Target, a CMP/dCMP-type deaminase domain-containing protein: MNDQGKQFLKLAIEQAKKSVEQGGFPAGAVIVKDGKIVSKAVSIGFIHNDPSGHAETAAIREACKSLKTVNLEDAVMYESIECCVMCFSVAYWAGVSKIVYACKKTPEMVAKHYYEGTTNNLTLNNENNRQIELVFASEFEQESLKVIQDWESQGGFNKK

Starting antibody Fv, numbered sequentially along each chain: VH: EVQLVQSGAEVKKPGSSVKVSCKASGGSFSGSIDNWVRQAPGQGLEWMGGIIPEFGSTNYAQKFQGRVTITADESTSTAYMELSSLRSEDTAVYFCARLEFEDGKIKDIWGQGTMVTVSS VL: QSVLTQPPSASGTPGLRVTISCSGSSSNIGVYDVNWYQHLPGTAPKLLIHSNNKRPSGVPDRFSGSKSGTSASLAISGLQSEDEADYYCAARDSILDETVFGGGTKLTVL

Computed backbone of the complex, before any changes:
């Protein structure tokens, strides 16, 4: 991953930090097209009473609104944490070409209800009619995990 | 307070199967993972697999893939590990262990262990 | 062969400090938190350290953990005879998609 891609992924992690500051789940996403940021988002479901308001979905909605299109062909989504099934599918329908993620889904996260289940995105991707390029940026995982761990230490979903 | 109580010791012949139970008294299905770990005589701890009891989702060590089946029964608060095609090297103490996640804290609860002896 | 490498044995003198190493890789310790377990034969293992350096309730503060790069260390200060046990490190591995244990270290006191 080149220096520009690293900068975009760091911005997605900063969105996750911002999400926590606003009382949301520690997830962030950045949509890039033609080397330019089209949108950034935090988790907004709690603000809008919208169960689909995950950072990834919110970022895709904003990118589509801003570009006046439903098709984000050749766009790259940078995300602080691996997509759930919903957000992966929204990226598919939006025509996103590539997803770069800083933090893998783990069984622990599923047990904590951060994800709907154990569906493997690589398997889901291979079964789809069109494949999205999936890139795990392992060098950023510790940084992204720390955002989640700090949020958990403050009580997570049960913040007092 | 959560306790994990395992079924009793078993003596098995090669080629047979064993099913070890692990009953939880208290605790929550939500926010927990049940792991199965064994220790053969003179050997270290070996992770076999785990289950997320709330969802029934399993993950198995590659070494045991195809021979191990882990299940959970929410109605009885009991997890099970079944190991098939037993060999003498499967002689071990089998532990169930629960990780519970709540309010940013981790609880680690272990069953007492179940001795399984595989011999002719 | 254990994915995480520990010395098979260690020894220490009562009242002094001993360390036990655990060597892994970028796919396990380099990414995921390390847990340490104390195991007295004939009993169930006990979680001694979680999240690299945190002690569960009831674990004395003379036990400490640390992590640097792809390696972890358990330190026991003020060594006591009851610390004689087997010690295991454990972590998740992202490539194997498994929990992996070290081979264990038998600690002898005196």
């Amino acid at each position: 991953m080149n220096d520009q891609g690293k900068q975009f992924l760091k911005l997605a992690i900063e969105q996750a930090k911002k999400s926590v500051e606003q009382g949301g789940f520690p997830a962030g996403a950045v949509i890039v097209k033609d080397g330019k940021i089209v949108s950034k988002a935090v988790s907004i479901g709690f603000i809008h009473n919208d169960p689909s308001g995950h950072a990834e979905t919110a970022a895709i909605r904003e990118a589509c609104k801003s570009l006046k299109t439903v098709n984000l062909e050749d766009a790259v989504m940078y995300e602080s944490i691996e997509c759930c099934v919903m957000c992966f599918s929204v990226a598919y329908w939006a025509g996103v070409s590539k997803i770069v993620y800083a933090c893998k889904k783990t069984p622990e996260m599923v047990a904590k209800h951060y994800y709907e289940g154990t569906t493997n995105n690589l398997t889901l991707n291979n079964e789809n009619n069109r494949q999205i390029e999936l890139v795990f940026a392992s060098e950023f995982e510790q940084e992204s995990l720390k955002v989640i761990q700090d949020w958990e230490s403050q009580g997570g979903f049960n913040k007092k | 307070e959560v306790q994990l109580v395992q079924s009793g010791a078993e003596v098995k012949k090669p080629g047979s199967s064993v099913k070890v139970s692990c009953k939880a008294s208290g605790g929550s299905f939500s926010g927990s993972i049940d792991n199965w770990v064994r220790q053969a005589p003179g050997q270290g701890l070996e992770w076999m697999g785990g289950i997320i009891p709330e969802f029934g989702s399993t993950n198995y060590a590659q070494k045991f893939q195809g021979r191990v089946t882990i299940t959970a029964d929410e109605s009885t608060s009991t997890a099970y590990m079944e190991l098939s095609s037993l060999r003498s090297e499967d002689t071990a103490v089998y532990f169930c262990a629960r990780l519970e996640f709540e309010d940013g804290k981790i609880k680690d609860i272990w069953g007492q262990g179940t001795m399984v002896t595989v011999s002719s | 062969q254990s994915v995480l490498t520990q010395p098979p044995s260690a020894s220490g003198t009562p009242g002094l400090r001993v360390t036990i190493s655990c060597s892994g890789s970028s796919s396990n310790i380099g990414v995921y938190d390390v847990n340490w377990y104390q195991h007295l034969p004939g009993t169930a293992p006990k979680l001694l350290i979680h999240s690299n350096n945190k002690r569960p309730s009831g674990v004395p503060d003379r036990f400490s953990g640390s992590k640097s790069g792809t390696s972890a260390s358990l330190a026991i200060s003020g060594l006591q005879s009851e610390d004689e046990a087997d010690y295991y490190c454990a972590a998740r591995d992202s490539i194997l998609d498994e929990t992996v244990f070290g081979g264990g270290t038998k600690l002898t006191v005196l």

All structures and binding outcomes here are predictions, with no experimental measurements behind them.

## Mutant 1: heavy I33Y

What does heavy I33Y, in CDR-H1, do to affinity for the target?

Prediction: It leaves affinity about unchanged. Heavy I33 rests against P107, E108 and A111 on a target helix. Tyrosine keeps P107 and E108 but gives up A111, while elsewhere light D97 gains a salt bridge to target K104. The gain and loss may offset each other. The starting sequence remains the working design.

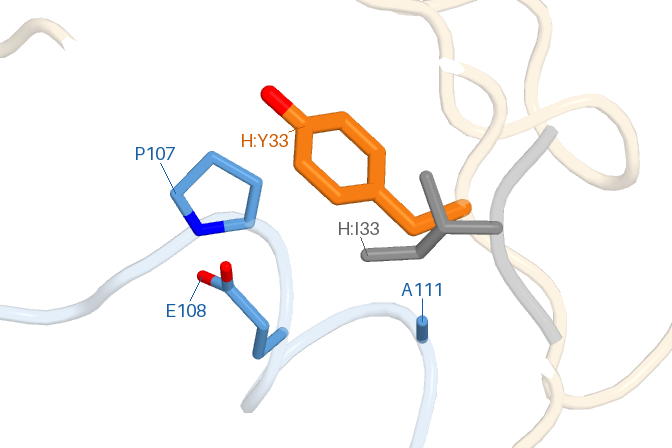
Heavy I33Y beside target P107, E108 and A111, with the old side chain gray, the new one orange and target residues blue. These views use one predicted model apiece and draw its polar contacts as dashes; the text follows the consensus of the predictions, so the two can differ.

## Mutant 2: heavy S57N

How does heavy S57N, in CDR-H2, fare against the working design?

Prediction: It fares about equally. Serine lies against T118 in a target loop, and asparagine adds a hydrogen bond to that contact. Meanwhile, the backbone of light S94 loses its hydrogen bond to target K104. An exposed hydrogen bond often earns little, since water is a good partner too. The swap is not kept.

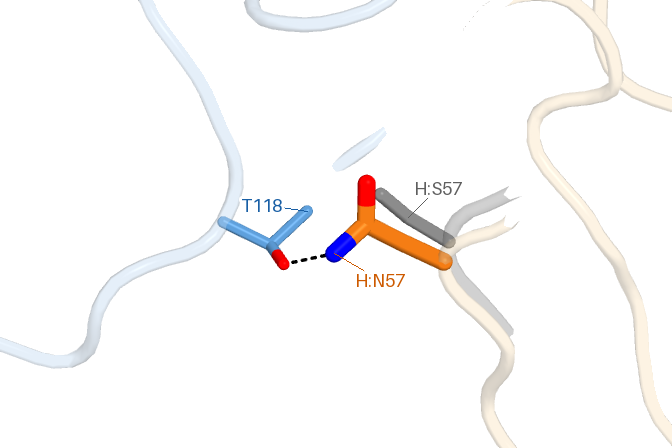
Heavy S57N with target T118.

## Mutant 3: light R92N

Does light R92N, in CDR-L3, make the binder stick better?

Prediction: No, it makes binding far worse. Arginine lies against target T106 and P107, where a loop meets a helix. With the shorter, polar asparagine, the complex cannot be modelled reliably, so there are no new contacts to explain the drop. Light R92 stays.

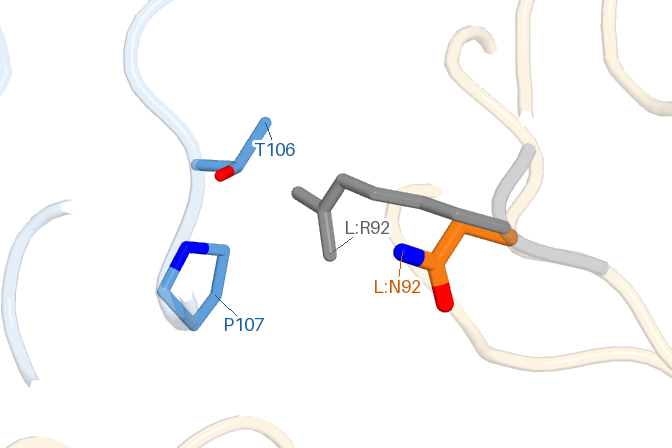
Light R92N overlaid on the working design's pose, with target T106 and P107.

## Mutant 4: heavy D103P

Is heavy D103P, in CDR-H3, expected to keep, gain or lose binding?

Prediction: It is likely to gain binding. Aspartate hydrogen-bonds to N158 in a target loop, whereas proline only grazes it. Light R92 also loses touch with target P107, so the contacts do not explain the gain. Proline may steady CDR-H3 in a useful shape, or removing the negative charge may help. Heavy D103P joins the working design.

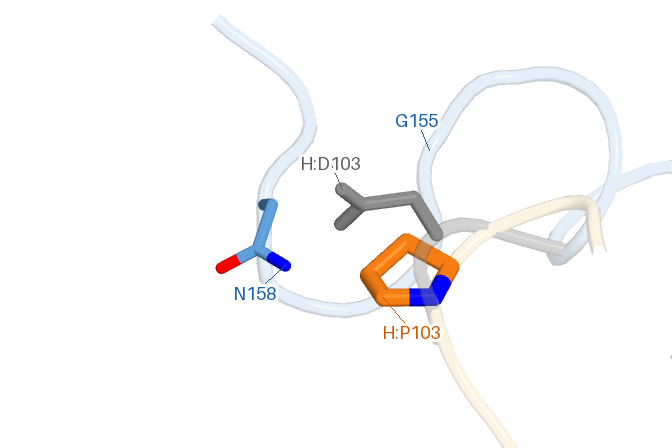
Heavy D103P with target G155 and N158.

## Mutant 5: light D33G

With light D33G in CDR-L1, does the binder hold onto the target any differently?

Prediction: Yes, it loses some hold. Aspartate hydrogen-bonds to Q149 on a target helix, and glycine makes no lasting contact. Light R92 regains target P107, but apparently that is not enough. The missing bond, a more flexible loop, or both could account for the loss. Light D33 is retained.

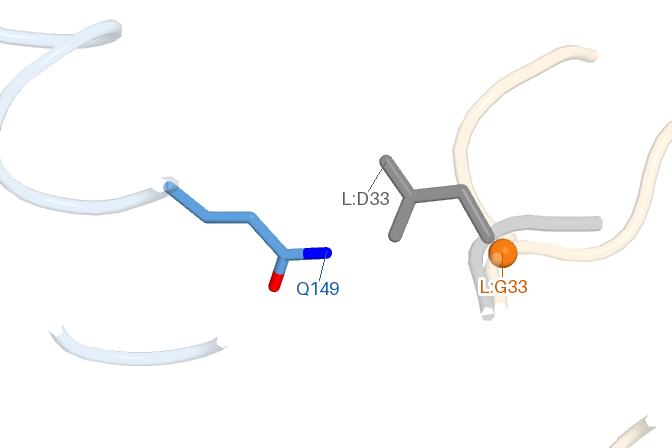
Light D33G with target Q149.

## Mutant 6: light R92T

What happens to affinity with light R92T?

Prediction: It stays about the same. Arginine now rests only on target T106, and threonine has no consistent contact with the target. The light S94 backbone bond to target K104 also goes, but heavy F55 settles against target G117 and T118, which may compensate. Arginine is therefore not indispensable in this background, though it stays in the working design.

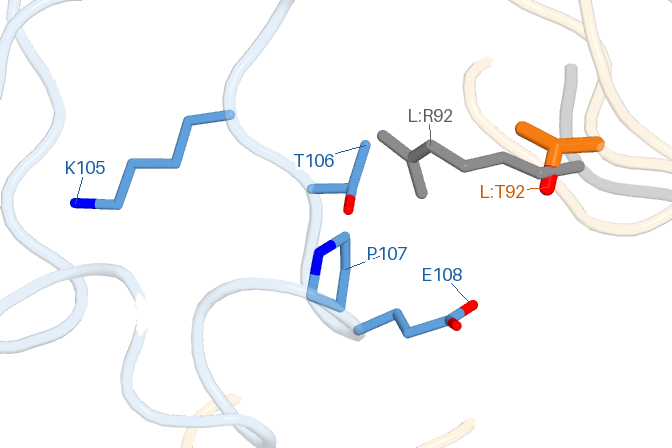
Light R92T with target K105, T106, P107 and E108.

## Mutant 7: light R92M

How does light R92M compare with the working design?

Prediction: It fares worse. Methionine keeps arginine's contact with target T106 and adds P107, a plausible partner for a nonpolar chain. Yet threonine holds its own without either. Contacts do not explain the pattern at this position, and neither length nor charge gives a simple rule. The swap is dropped.

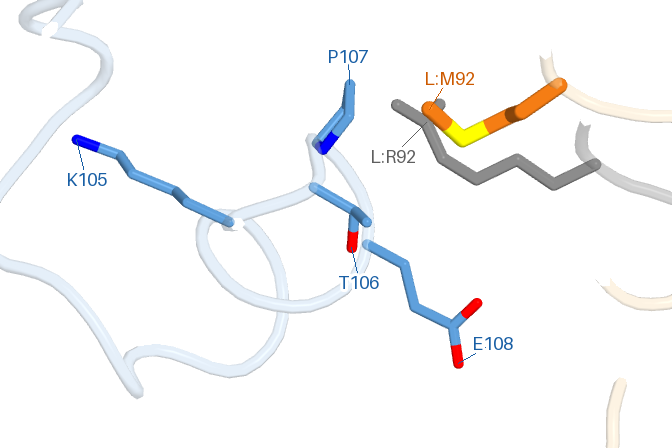
Light R92M with target K105, T106, P107 and E108.

## Mutant 8: light G30D

Does light G30D, in CDR-L1, improve binding?

Prediction: No, binding stays roughly where it is. Glycine only brushes Q142 on a target helix. The mutant hydrogen-bonds to Q142 through its backbone, and heavy F55 picks up target T118. A backbone bond makes no direct use of the new carboxylate, which may be why aspartate adds little. Light G30 remains.

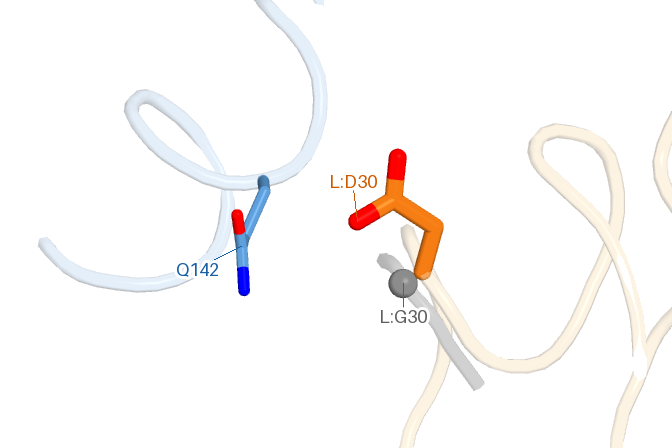
Light G30D with target Q142.

## Mutant 9: heavy I52F

Should heavy I52F, in CDR-H2, keep, gain or lose binding?

Prediction: It is likely to lose a great deal. Isoleucine fits against target P107, V110 and A111, a nonpolar patch on the helix. Phenylalanine yields no trustworthy model of the complex. It is hydrophobic too, so the likely problem is shape: a broad, rigid ring may not fit where the branched chain does. Heavy I52 stays.

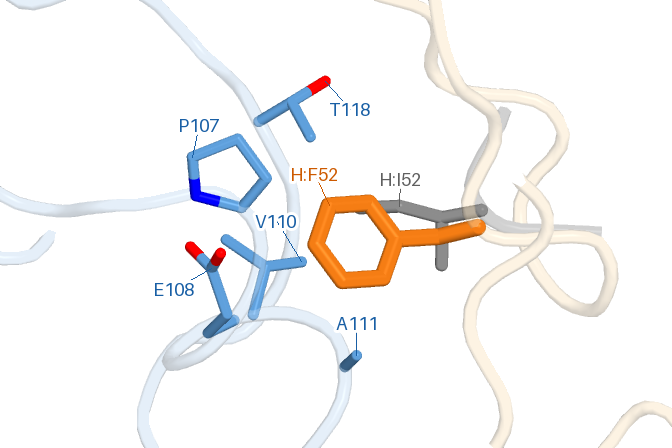
Heavy I52F overlaid on the working design's pose, with target P107, E108, V110, A111 and T118.

## Mutant 10: light V31F

Does light V31F, in CDR-L1, change the binder's hold?

Prediction: Yes, the hold weakens. Valine sits against target E141. Phenylalanine instead lies against K104 and the strand residue F136, and its backbone hydrogen-bonds to K104, while light S94 loses its own bond to that lysine. The larger ring seems to rearrange this corner, trading existing contacts for less useful ones. The swap is set aside.

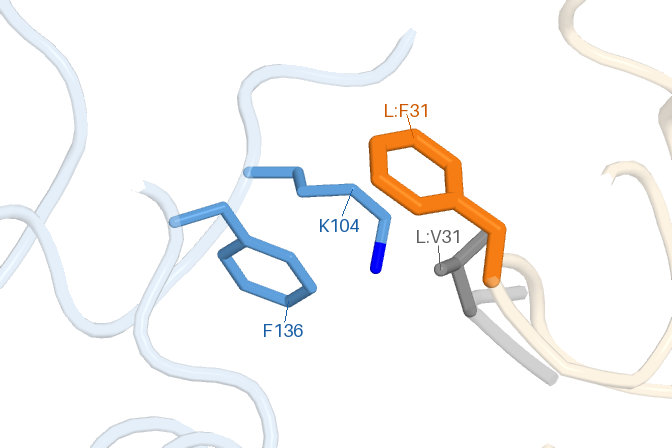
Light V31F with target K104 and F136, the old binder overlaid on the new pose.

## Mutant 11: heavy G104R

What does heavy G104R, in CDR-H3, do to affinity?

Prediction: It lowers affinity sharply. Glycine makes only glancing contact with target E152. Arginine could in principle pair with that acid, but no dependable bound arrangement emerges. The loop may need glycine's backbone freedom next to heavy P103, or may lack room for a long side chain. Heavy G104 is kept.

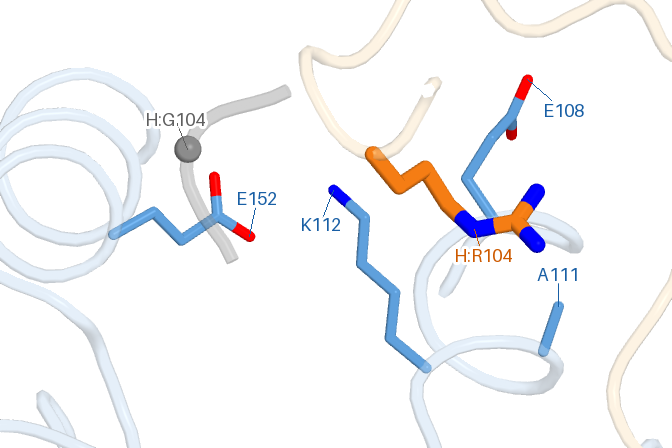
Heavy G104R overlaid on the working design's pose, with target E108, A111, K112 and E152.

## Mutant 12: light S94N

How does light S94N, in CDR-L3, fare against the target?

Prediction: It fares better than the working design. Serine offers a backbone hydrogen bond to target K104. Asparagine preserves it, leans against target F136 and hydrogen-bonds to target E141. Its amide probably has the reach and polarity to serve both the ring and the acid without disturbing the backbone. Light S94N is carried forward alongside heavy D103P.

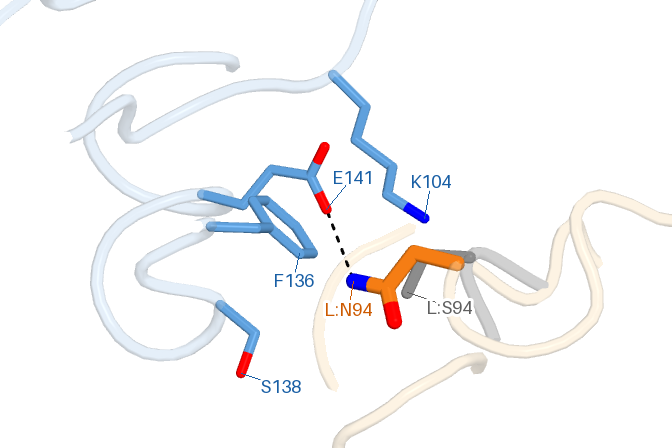
Light S94N with target K104, F136, S138 and E141.

## Mutant 13: heavy I33V

Does heavy I33V help the binder stick?

Prediction: No, it makes binding worse. Valine is just one carbon smaller than isoleucine, yet it loses target E108 and only skims P107 and A111. Since the larger tyrosine is tolerated, this position appears to need enough bulk to reach the helix. Heavy I33 remains.

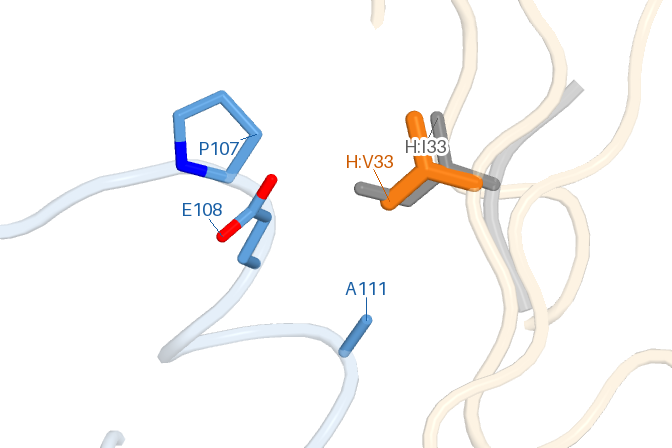
Heavy I33V with target P107, E108 and A111.

## Mutant 14: heavy S32D

Is heavy S32D, in CDR-H1, likely to keep, gain or lose binding?

Prediction: It is likely to lose binding. Both serine and aspartate make only marginal contact with target A111, and neighboring heavy G31 even gains a backbone-to-backbone hydrogen bond with it. These contacts do not account for the loss. A larger, charged side chain may sit poorly within the loop itself. The swap is not adopted.

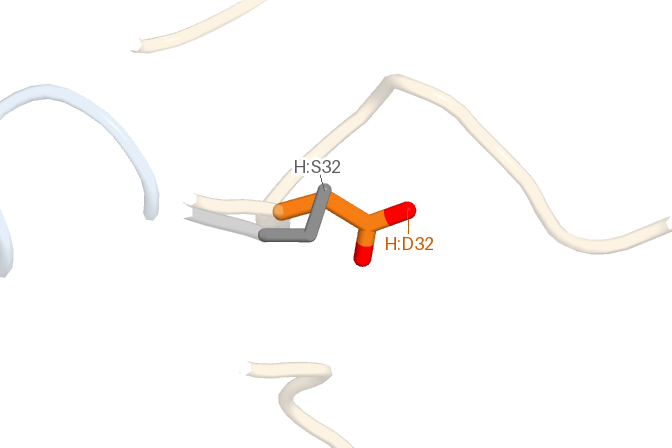
Heavy S32D, with no target residue close enough to be drawn.

## Mutant 15: heavy G31R

If we swap in heavy G31R, in CDR-H1, does the binder hold on any differently?

Prediction: Yes, it holds on better. Glycine scarcely reaches target A111. Arginine lies along target K112 and hydrogen-bonds to its backbone. Both residues are positive, but their long chains can touch while arginine donates to a backbone oxygen, which probably explains the gain. Heavy G31R enters the working design.

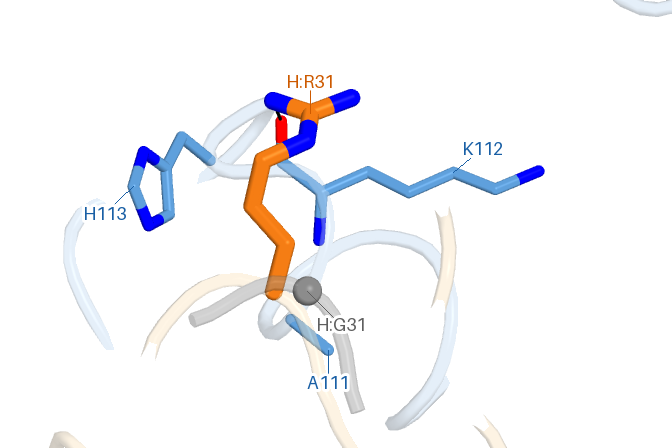
Heavy G31R with target A111, K112 and H113.

## Mutant 16: heavy S32L

What effect does heavy S32L have on affinity?

Prediction: It lowers affinity greatly. Serine is only at the fringe of target A111, yet leucine leaves the complex without a reliable model. With both charged aspartate and nonpolar leucine doing worse, CDR-H1 may need serine's small size or its hydroxyl to keep its shape. Heavy S32 stays.

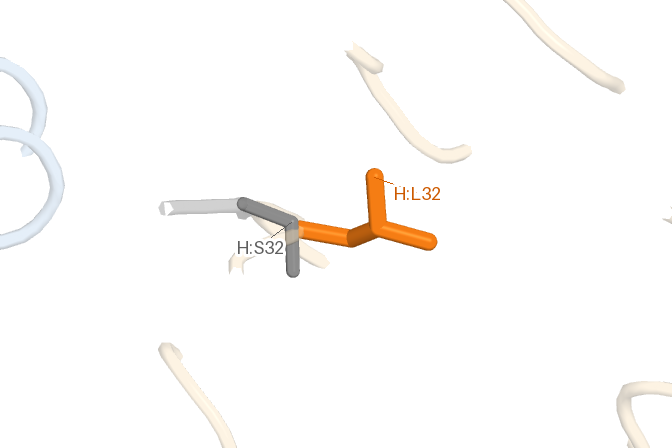
Heavy S32L overlaid on the working design's pose, with no target residue close enough to be drawn.

## The resulting design

The best design combines heavy G31R, heavy D103P and light S94N. It is predicted to bind far better than the starting antibody, and its interface is modelled with confidence.

Final sequence: VH: EVQLVQSGAEVKKPGSSVKVSCKASGGSFSRSIDNWVRQAPGQGLEWMGGIIPEFGSTNYAQKFQGRVTITADESTSTAYMELSSLRSEDTAVYFCARLEFEPGKIKDIWGQGTMVTVSS VL: QSVLTQPPSASGTPGLRVTISCSGSSSNIGVYDVNWYQHLPGTAPKLLIHSNNKRPSGVPDRFSGSKSGTSASLAISGLQSEDEADYYCAARDNILDETVFGGGTKLTVL

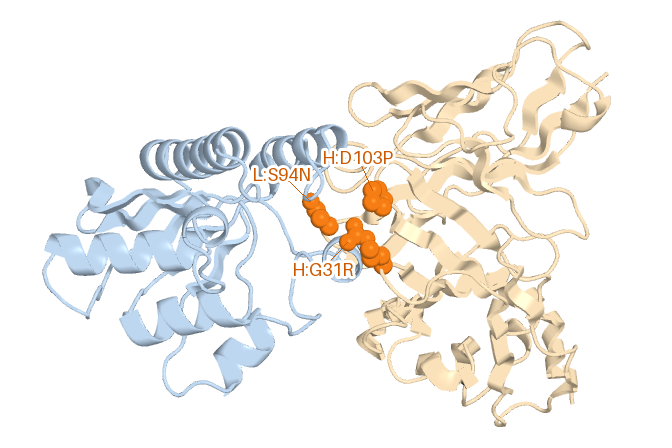
The whole final complex, with the target pale blue, the binder pale orange and side chains that differ from the start as orange spheres.

## What this target wants

The predictions favor close, well-sized nonpolar contact with the target helix from P107 to K112, supplied by heavy I33, I52, F55 and F101. Heavy position 33 seems to need at least isoleucine's reach, while heavy 52 prefers isoleucine to a phenylalanine ring. Around this core, heavy R31 reaches the backbone of target K112, and heavy E54 and S57 hydrogen-bond to target H113 and T118. Heavy F55, F101 and E54 are never varied, so their roles rest on modelled contacts alone.

On the light chain, the predictions favor an amide at position 94 that meets target F136 and E141 while its backbone holds K104. Light D97 pairs with that lysine, and light G30, V31 and Y32 line the target helix at E141, Q142 and L145. Light 31 does better as valine than as phenylalanine. Light D33 is preferred to glycine, although its bond to target Q149 is not among the final contacts. At light 92, arginine or threonine is favored over methionine or asparagine.

Loop shape appears to matter too: the predictions favor proline at heavy 103, glycine at heavy 104 and serine at heavy 32. They argue against adding bulk at those last two positions, and against assuming that an extra contact alone will improve binding.